The target was an esterase from Archaea, an enzyme that hydrolyzes ester bonds. The site lay across several helices and their adjoining loops, on a surface that mixed charged, polar and hydrophobic side chains.

Target sequence: MQKAFIFHGTGAGQYDHWFPDIKQKLEEEGIEVAVPEFPTPKAQNLNNWLQVLEHEGLQIDEETVLIGHSTGAVFILNVLERLDFEIKAVFLISGFTGPLNDERFDPLNKTFAEREFDFESIKASAAEIYVFHSGSDPYVPLEKAGELVEDLDANFELVANAGHFNTESGYIEFPELWKKLQKYLE

The binder was a 125-residue nanobody, with variable loops called CDR1, CDR2 and CDR3. It began as: QVQLQESGGGLVQAGGSLRLSCAASGRTFSIYSMGWFRKAPGKEREFVAAIKLRSGRTYYADSVKGRFAFSRDNAKNTVYLQMNSLKPEDTAVYYCVATQRLFSLYYNEEEYDYWGQGTQVTVSS

Modelled complex:
Amino acid sequence: MQKAFIFHGTGAGQYDHWFPDIKQKLEEEGIEVAVPEFPTPKAQNLNNWLQVLEHEGLQIDEETVLIGHSTGAVFILNVLERLDFEIKAVFLISGFTGPLNDERFDPLNKTFAEREFDFESIKASAAEIYVFHSGSDPYVPLEKAGELVEDLDANFELVANAGHFNTESGYIEFPELWKKLQKYLE
Amino acid sequence: QVQLQESGGGLVQAGGSLRLSCAASGRTFSIYSMGWFRKAPGKEREFVAAIKLRSGRTYYADSVKGRFAFSRDNAKNTVYLQMNSLKPEDTAVYYCVATQRLFSLYYNEEEYDYWGQGTQVTVSS
Repeated sequence: MQKAFIFHGTGAGQYDHWFPDIKQKLEEEGIEVAVPEFPTPKAQNLNNWLQVLEHEGLQIDEETVLIGHSTGAVFILNVLERLDFEIKAVFLISGFTGPLNDERFDPLNKTFAEREFDFESIKASAAEIYVFHSGSDPYVPLEKAGELVEDLDANFELVANAGHFNTESGYIEFPELWKKLQKYLE
Repeated sequence: QVQLQESGGGLVQAGGSLRLSCAASGRTFSIYSMGWFRKAPGKEREFVAAIKLRSGRTYYADSVKGRFAFSRDNAKNTVYLQMNSLKPEDTAVYYCVATQRLFSLYYNEEEYDYWGQGTQVTVSS
């Protein structure tokens, strides 16, 4: 791994939750890290987020790891389906497809999540796929993680009492994620 | 800008073959994907085939998989669609498409910025 991207979710930004801590830890290991600032909740749709990524100074290549939180994890699926090469790994944190049955979030997430995915193309675009989830997640049911693991043949990490992996659940640091990322630091 | 010019359409009997060509001109150095869509009378336009030019990966609609083959000639900035075992259901206007977007979904017509004028393929029974 020589590059990493951290994709925030709906209503979040580049300085939220554990994003600064993981960014700093990776940079201390000599990894180039981008945390793009996507429009949310205003002007949130897949096309706008893809345009931000297209103009990002750090370029995705075969030595890249993608890390996505919530809607950011769903965004990774959309990116992988569009790639024509294999990246090192992806980490899907509290990820999902389809609606969450939440009137506030479903409209904001619709263009990302409420579609058919070509999972064979997605699997071809990443050498390894990780799903992190907590059974205590108040927004994304654990069933969604099970669906992702099955569809992607992903490695699964169930983390007890982590909620949505956000500040409110104590996730200013993310030790479980950091432990897995160290595999790619050679 | 990019311009696309199709050729190779025509009338063919069922079971026959045709080879479509699409020549790209203009700012071709930043084309990341090319493909083919088709429009039959009374039907919506549909994806046929695509190639990702960096990797050479090819993609096909289920209805044409195993019968159509995509190829390219980099020296001529040209892509080809070899259409074998043609059926009357393949009758359509075939459009060459291209995109300069790095992140483009190969089957989504809205993500292709450049379109040829189309070439008619007619398969008689």

Residues are numbered sequentially along each chain, without an antibody numbering scheme. All structures and binding outcomes were computed rather than measured.

## Glutamine at 105

The first design put glutamine in place of Leu105 in CDR3, and its predicted affinity was lower than that of the starting nanobody. Leucine had rested against the target's Glu81 and Arg82, whose charged tips sit on hydrocarbon stems. Glutamine may have covered those stems less well, but the design had no reliable pose in which to check.

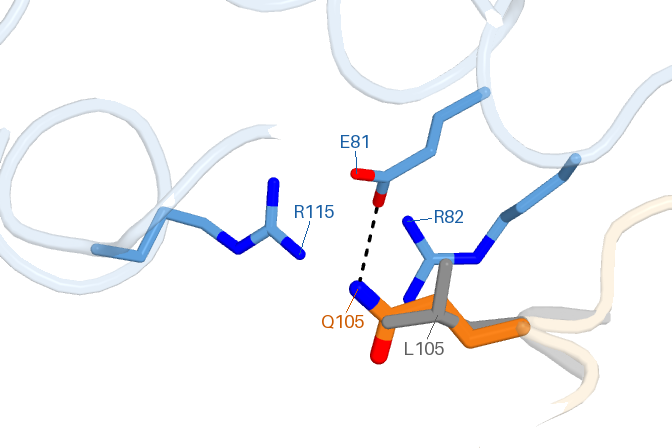
Glutamine (orange) in place of Leu105 (gray), with the target's Glu81, Arg82 and Arg115 in blue. Each close-up shows one of several predicted models, with close polar atoms joined by dashes; the text follows the consensus of the predictions, so the two can differ.

## Arginine at 106

With arginine in place of Tyr106 in CDR3, predicted affinity went down from the start. Tyrosine had hydrogen-bonded to the target's Asp118. A positive side chain would seem a natural partner for that acid, but the modelled complex was too uncertain to explain the loss.

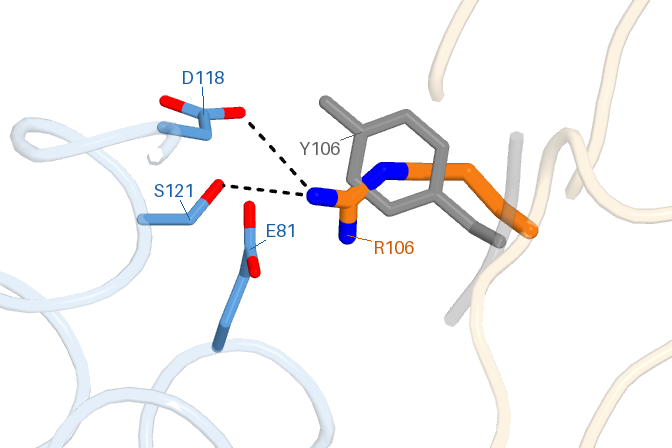
Arginine in place of Tyr106, with the target's Glu81, Asp118 and Ser121.

## Phenylalanine at 52

According to the structural model, phenylalanine in place of Lys52 in CDR2 sharply decreased binding. Lysine had donated a hydrogen bond to the backbone of target Arg82 and lain against target Asp84. Phenylalanine has neither a donor group nor a positive charge, which may be why no dependable pose emerged. The starting nanobody remained the current lead.

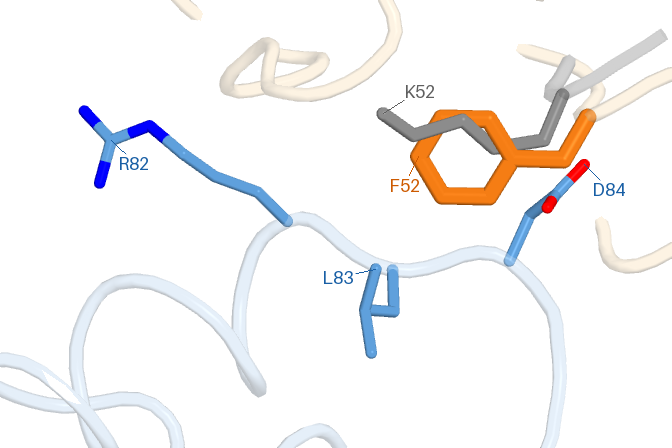
Phenylalanine in place of Lys52, with the target's Arg82, Leu83 and Asp84.

## Lysine at 55

Lysine in place of Ser55 in CDR2 gave a binder predicted to be tighter than the current lead. Serine had touched target Asp84 and hydrogen-bonded to it through the backbone. Lysine kept these contacts, and its longer side chain also lay against target Phe85 and formed a salt bridge with target Glu62.

The binder's Arg54 gave up its own bridge to that glutamate and bonded to the backbone of target Ile60 instead. Lysine's reach and charge probably accounted for the gain, and the mutation was carried forward.

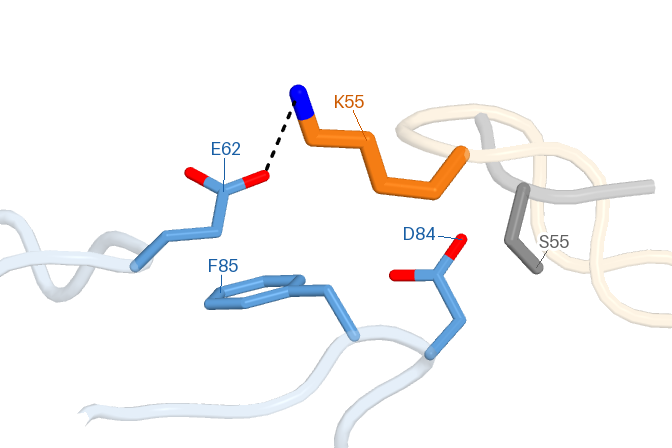
Lysine in place of Ser55, with the target's Glu62, Asp84 and Phe85.

## Arginine at 106 alongside Lys55

Applied to the current lead, arginine in place of Tyr106 was predicted to disfavor binding. Here tyrosine had only grazed the target's Asp118 and Ser121, whereas arginine made a salt bridge to the former and a hydrogen bond to the latter. Elsewhere, the binder's Arg54 lost its bond to target Ile60. That loss may have offset the local gains, though the contacts did not fully explain the result.

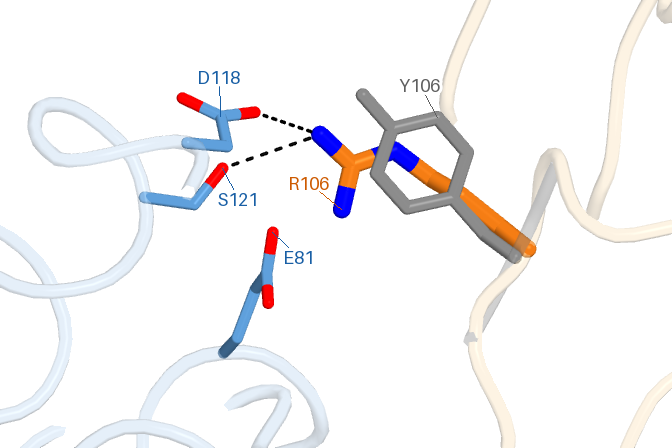
Arginine in place of Tyr106, shown with target residues Glu81, Asp118 and Ser121.

## Serine at 57

With serine in place of Arg57 in CDR2, computed affinity came out far behind the current lead. Arginine had leaned on target Asp84, while the short serine found no lasting partner, and the nanobody shifted on the site.

The binder's Arg54 took back target Glu62 from Lys55 and gained contact with target Asp84. In CDR3, Leu102 met target Leu83 but lost its backbone hydrogen bond to target Glu54. The long, positive arginine had apparently helped hold both loops in position.

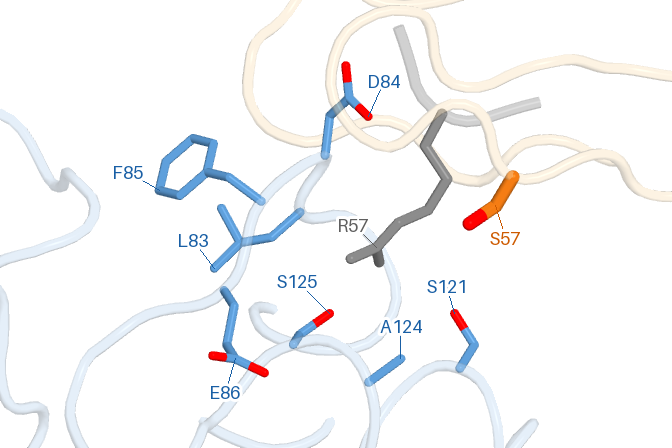
Serine in place of Arg57, with target residues including Asp84, Ser121, Ala124 and Ser125.

## Tryptophan at 59

A design with tryptophan in place of Tyr59 in CDR2 had higher predicted affinity than the current lead. Tyrosine had only brushed the target's Leu83 and Asp84. Tryptophan settled against that aspartate and hydrogen-bonded to target Ser121, while the binder's Arg57 gained contact with target Ala124. The larger ring, with its own hydrogen-bond donor, seemed to span the gap better. Trp59 joined Lys55 in the current lead.

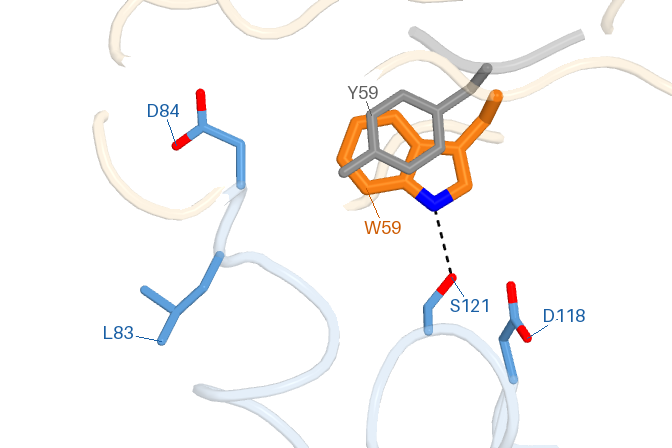
Tryptophan in place of Tyr59, with the target's Leu83, Asp84, Asp118 and Ser121.

## Mutations at 54, 56, 103 and 104

This design put valine in place of Arg54 and methionine in place of Gly56 in CDR2, plus histidine in place of Phe103 and aspartate in place of Ser104 in CDR3. Predicted affinity went down steeply, and the nanobody could not be placed reliably.

Phe103 had nestled among the target's Leu50, Leu53, Ile60, Val79 and Leu83, a hydrophobic patch probably ill suited to the more polar histidine. Arg54 and Gly56 had made backbone hydrogen bonds to target Asp84, and Ser104 had skimmed target Arg82. No single mutation could be assigned the blame.

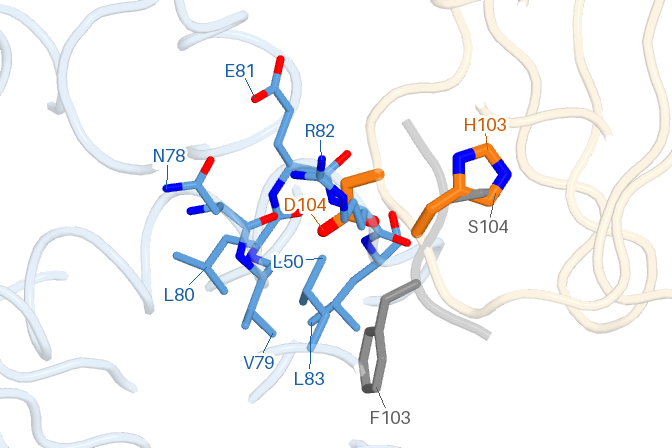
Histidine in place of Phe103 and aspartate in place of Ser104, laid onto the earlier design's pose, with target residues including Leu50, Val79, Arg82 and Leu83.

## Mutations at 31, 102, 105 and 106

Threonine in place of Ile31 in CDR1 came together with methionine in place of Leu102, tyrosine in place of Leu105 and arginine in place of Tyr106 in CDR3. According to the structural model, the combination increased binding.

Position 31 had no steady contact before or after. Met102 kept the backbone bond to target Glu54, but its packing moved from that residue to target Phe85. Tyr105 still covered target Glu81 and Arg82 and added a hydrogen bond to the glutamate. Arg106 replaced tyrosine's hydrogen bond to target Asp118 with salt bridges to both Asp118 and Glu81, and also bonded to the latter's backbone.

Elsewhere in the binder, Arg54 returned from target Ile60 to Glu62, Phe103 lost its packing against target Arg82, and Tyr107 lost a bond to target Arg115. Closer pairing with the acids plausibly outweighed those losses, and all four mutations were carried forward.

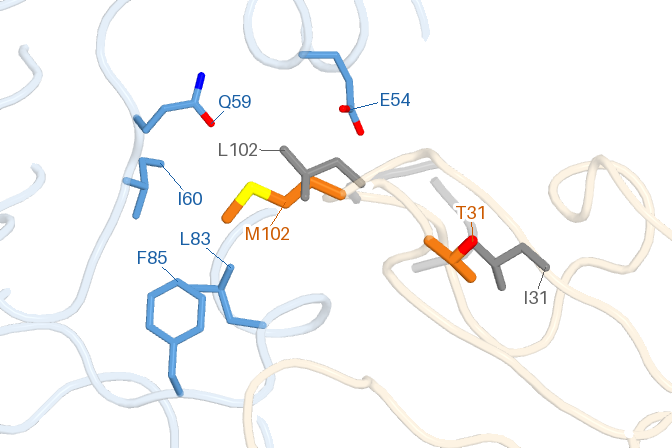
Methionine in place of Leu102 and threonine in place of Ile31, with target residues including Glu54, Ile60 and Phe85.

## Tyrosine at 106

Restoring tyrosine in place of Arg106 gave a binder expected to be looser than the current lead. The salt bridges to target Glu81 and Asp118 disappeared, tyrosine found no stable contact, and the binder's Trp59 lost its bond to target Ser121. Arginine therefore helped in this design, although it had hurt in two earlier ones. The other mutations acquired since then may have positioned it to reach both acids.

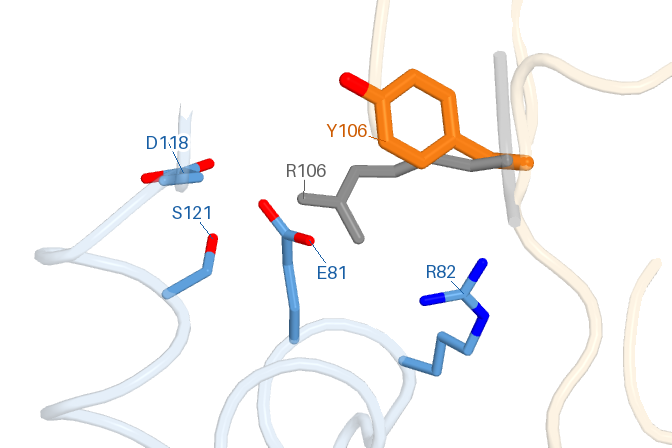
Tyrosine in place of Arg106, with the target's Glu81, Arg82, Asp118 and Ser121.

## Phenylalanine at 53

Applied to the current lead, phenylalanine in place of the binder's Leu53 in CDR2 was roughly neutral for predicted binding. Both side chains made only glancing contact with target Asp84, so the ring apparently had little to gain or disturb. Leucine stayed.

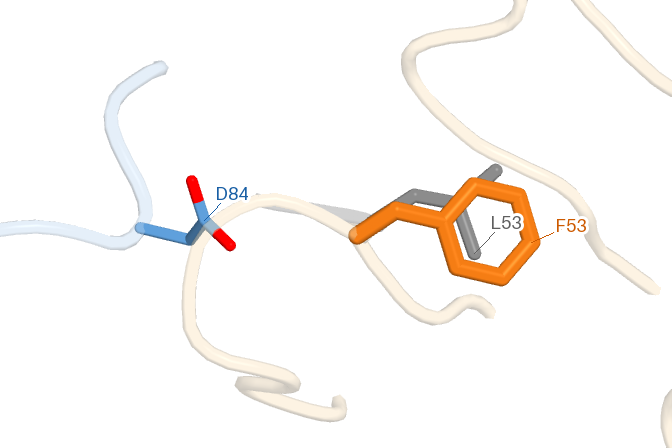
Phenylalanine in place of the binder's Leu53, with the target's Asp84.

## Isoleucine at 104

With isoleucine in place of Ser104 in CDR3, modelled affinity came out far behind the current lead. Serine had lightly touched target Glu54 and Arg82, and isoleucine only brushed the latter. The binder's Arg106 also lost its salt bridge to target Glu81. A bulky, branched residue may have strained the loop, but the contacts alone did not account for so large a drop.

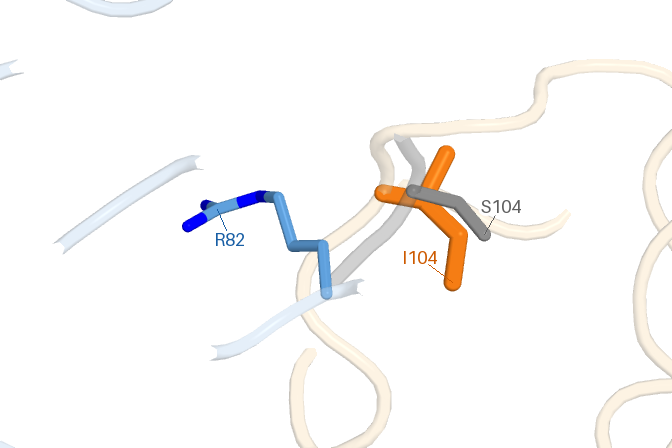
Isoleucine in place of Ser104, with the target's Arg82.

## Phenylalanine at 105

A design with phenylalanine in place of Tyr105 in CDR3 had a predicted affinity similar to the current lead's. The ring still lay across target Glu81 and Arg82, although the glutamate lost both its hydrogen bond to tyrosine and its salt bridge to the binder's Arg106. Packing seemed to matter more here than the hydroxyl did. Tyrosine was retained.

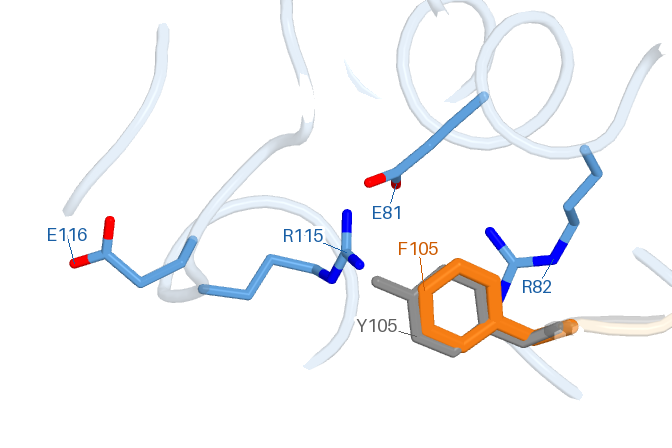
Phenylalanine in place of Tyr105, with the target's Glu81, Arg82, Arg115 and Glu116.

## Mutations at 54, 57, 59 and 106

This design put asparagine in place of Arg54, histidine in place of Arg57 and tyrosine in place of Trp59 in CDR2, plus glutamine in place of Arg106 in CDR3. Predicted affinity went down sharply.

Asn54 kept the backbone bond to target Asp84 but lacked the salt bridge to target Glu62. Arg57 had hydrogen-bonded to target Ser125 and the backbones of target Leu83, Ser121 and Ala124, whereas histidine merely grazed Asp84. Tyr59 and Gln106 held no steady contacts. A new salt bridge from the binder's Glu111 to target Arg82 did not compensate. Removing three arginines that faced an acidic surface was probably costly, though their effects could not be separated here.

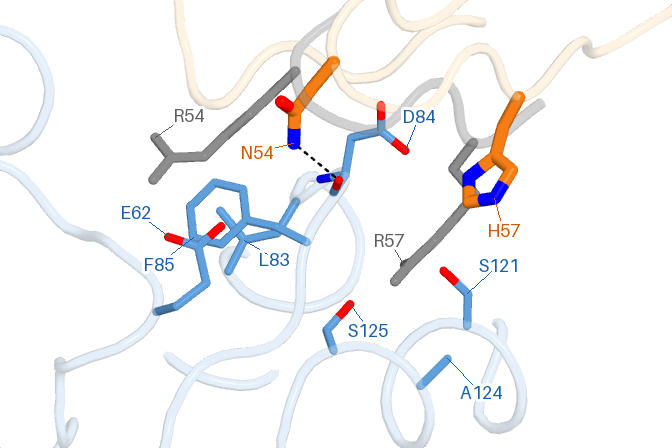
Asparagine in place of Arg54 and histidine in place of Arg57, with target residues including Glu62, Asp84, Ser121 and Ser125.

## Lysine at 57

According to the structural model, lysine in place of Arg57 in CDR2 decreased binding. Lysine still rested on target Asp84 and bonded to target Ser121, but it lost arginine's bonds to target Leu83, Ala124 and Ser125. The binder's Gly56, Trp59 and Arg106 also lost polar contacts. Charge alone appeared insufficient, perhaps because arginine's broad guanidinium group can reach more widely spaced partners.

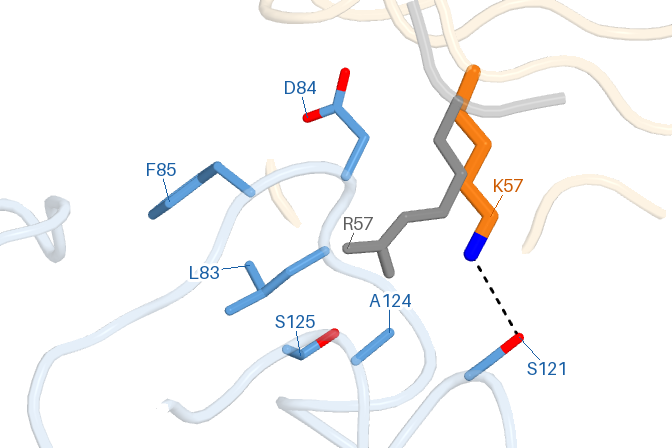
Lysine in place of Arg57, with target residues including Leu83, Asp84, Ser121, Ala124 and Ser125.

## Phenylalanine at 54

Phenylalanine in place of Arg54 in CDR2 gave a binder predicted to be looser than the current lead. It preserved the backbone bond to target Asp84 and the packing against target Phe85. The salt bridge to target Glu62 was gone, which made the missing charge the likeliest cause.

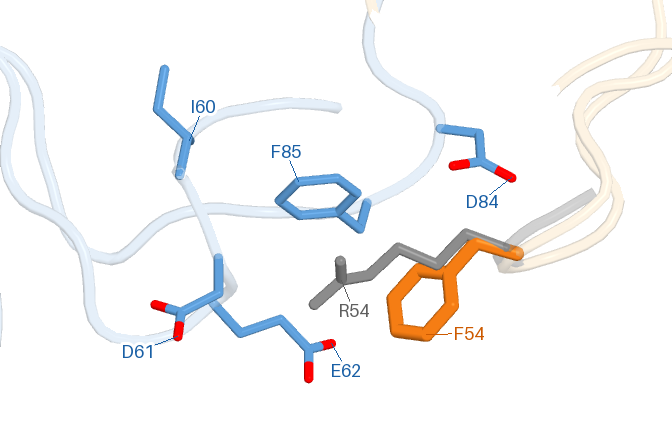
Phenylalanine in place of Arg54, with target residues including Glu62, Asp84 and Phe85.

## Arginine at 56

With arginine in place of Gly56 in CDR2, computed affinity came out far behind the current lead. Glycine had made a backbone hydrogen bond to target Asp84, and the new design yielded no trustworthy pose. Glycine permits backbone angles that other residues resist, so this turn may have had little tolerance for a side chain. The earlier design containing Met56 fitted that idea without proving it.

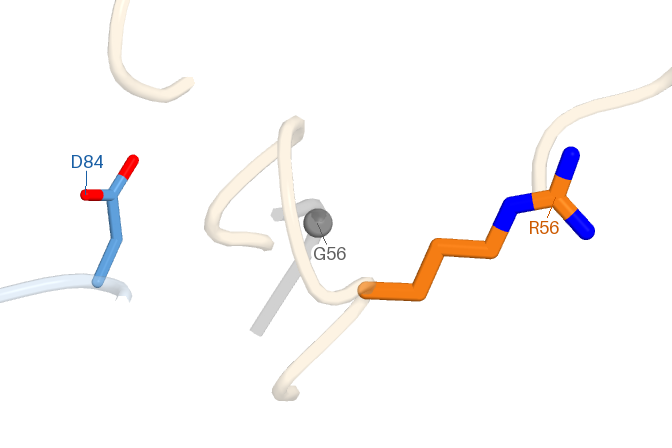
Arginine in place of Gly56, with the target's Asp84.

## What this target wanted

The best design overall carried Thr31, Lys55, Trp59, Met102, Tyr105 and Arg106, and it was predicted to bind far better than the starting nanobody.

Final sequence: QVQLQESGGGLVQAGGSLRLSCAASGRTFSTYSMGWFRKAPGKEREFVAAIKLRKGRTWYADSVKGRFAFSRDNAKNTVYLQMNSLKPEDTAVYYCVATQRMFSYRYNEEEYDYWGQGTQVTVSS

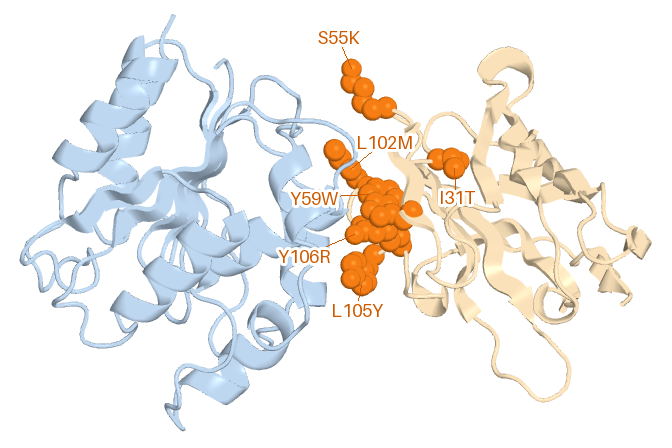
The whole final complex, with the target in pale blue, the binder in pale orange and the side chains that differ from the start as orange spheres.

The predictions favored a binder that met the target's acids with long, positive side chains and covered its hydrophobic patch with an aromatic ring. In CDR2, that meant Lys52 at the backbone of target Arg82, Arg54 and Lys55 at target Glu62, and Gly56 beside target Asp84. Position 57 did best with arginine specifically, and position 59 with tryptophan, both reaching target Ser121.

In CDR3, Phe103 occupied the hydrophobic patch next to Met102, although neither position was tested alone. The predictions favored a large packing side chain at 105, with tyrosine and phenylalanine about equal. They favored arginine at 106 only in the later setting, where it reached both Glu81 and Asp118 of the target.

The changes to avoid, as modelled, were trading the positive residues at 52 or 54 for phenylalanine, shortening Arg57, putting glutamine at 105, and adding bulk at Gly56 or Ser104. Even on this acidic site, extra positive charge seemed to help only where the loop could accommodate it and bring it to a partner.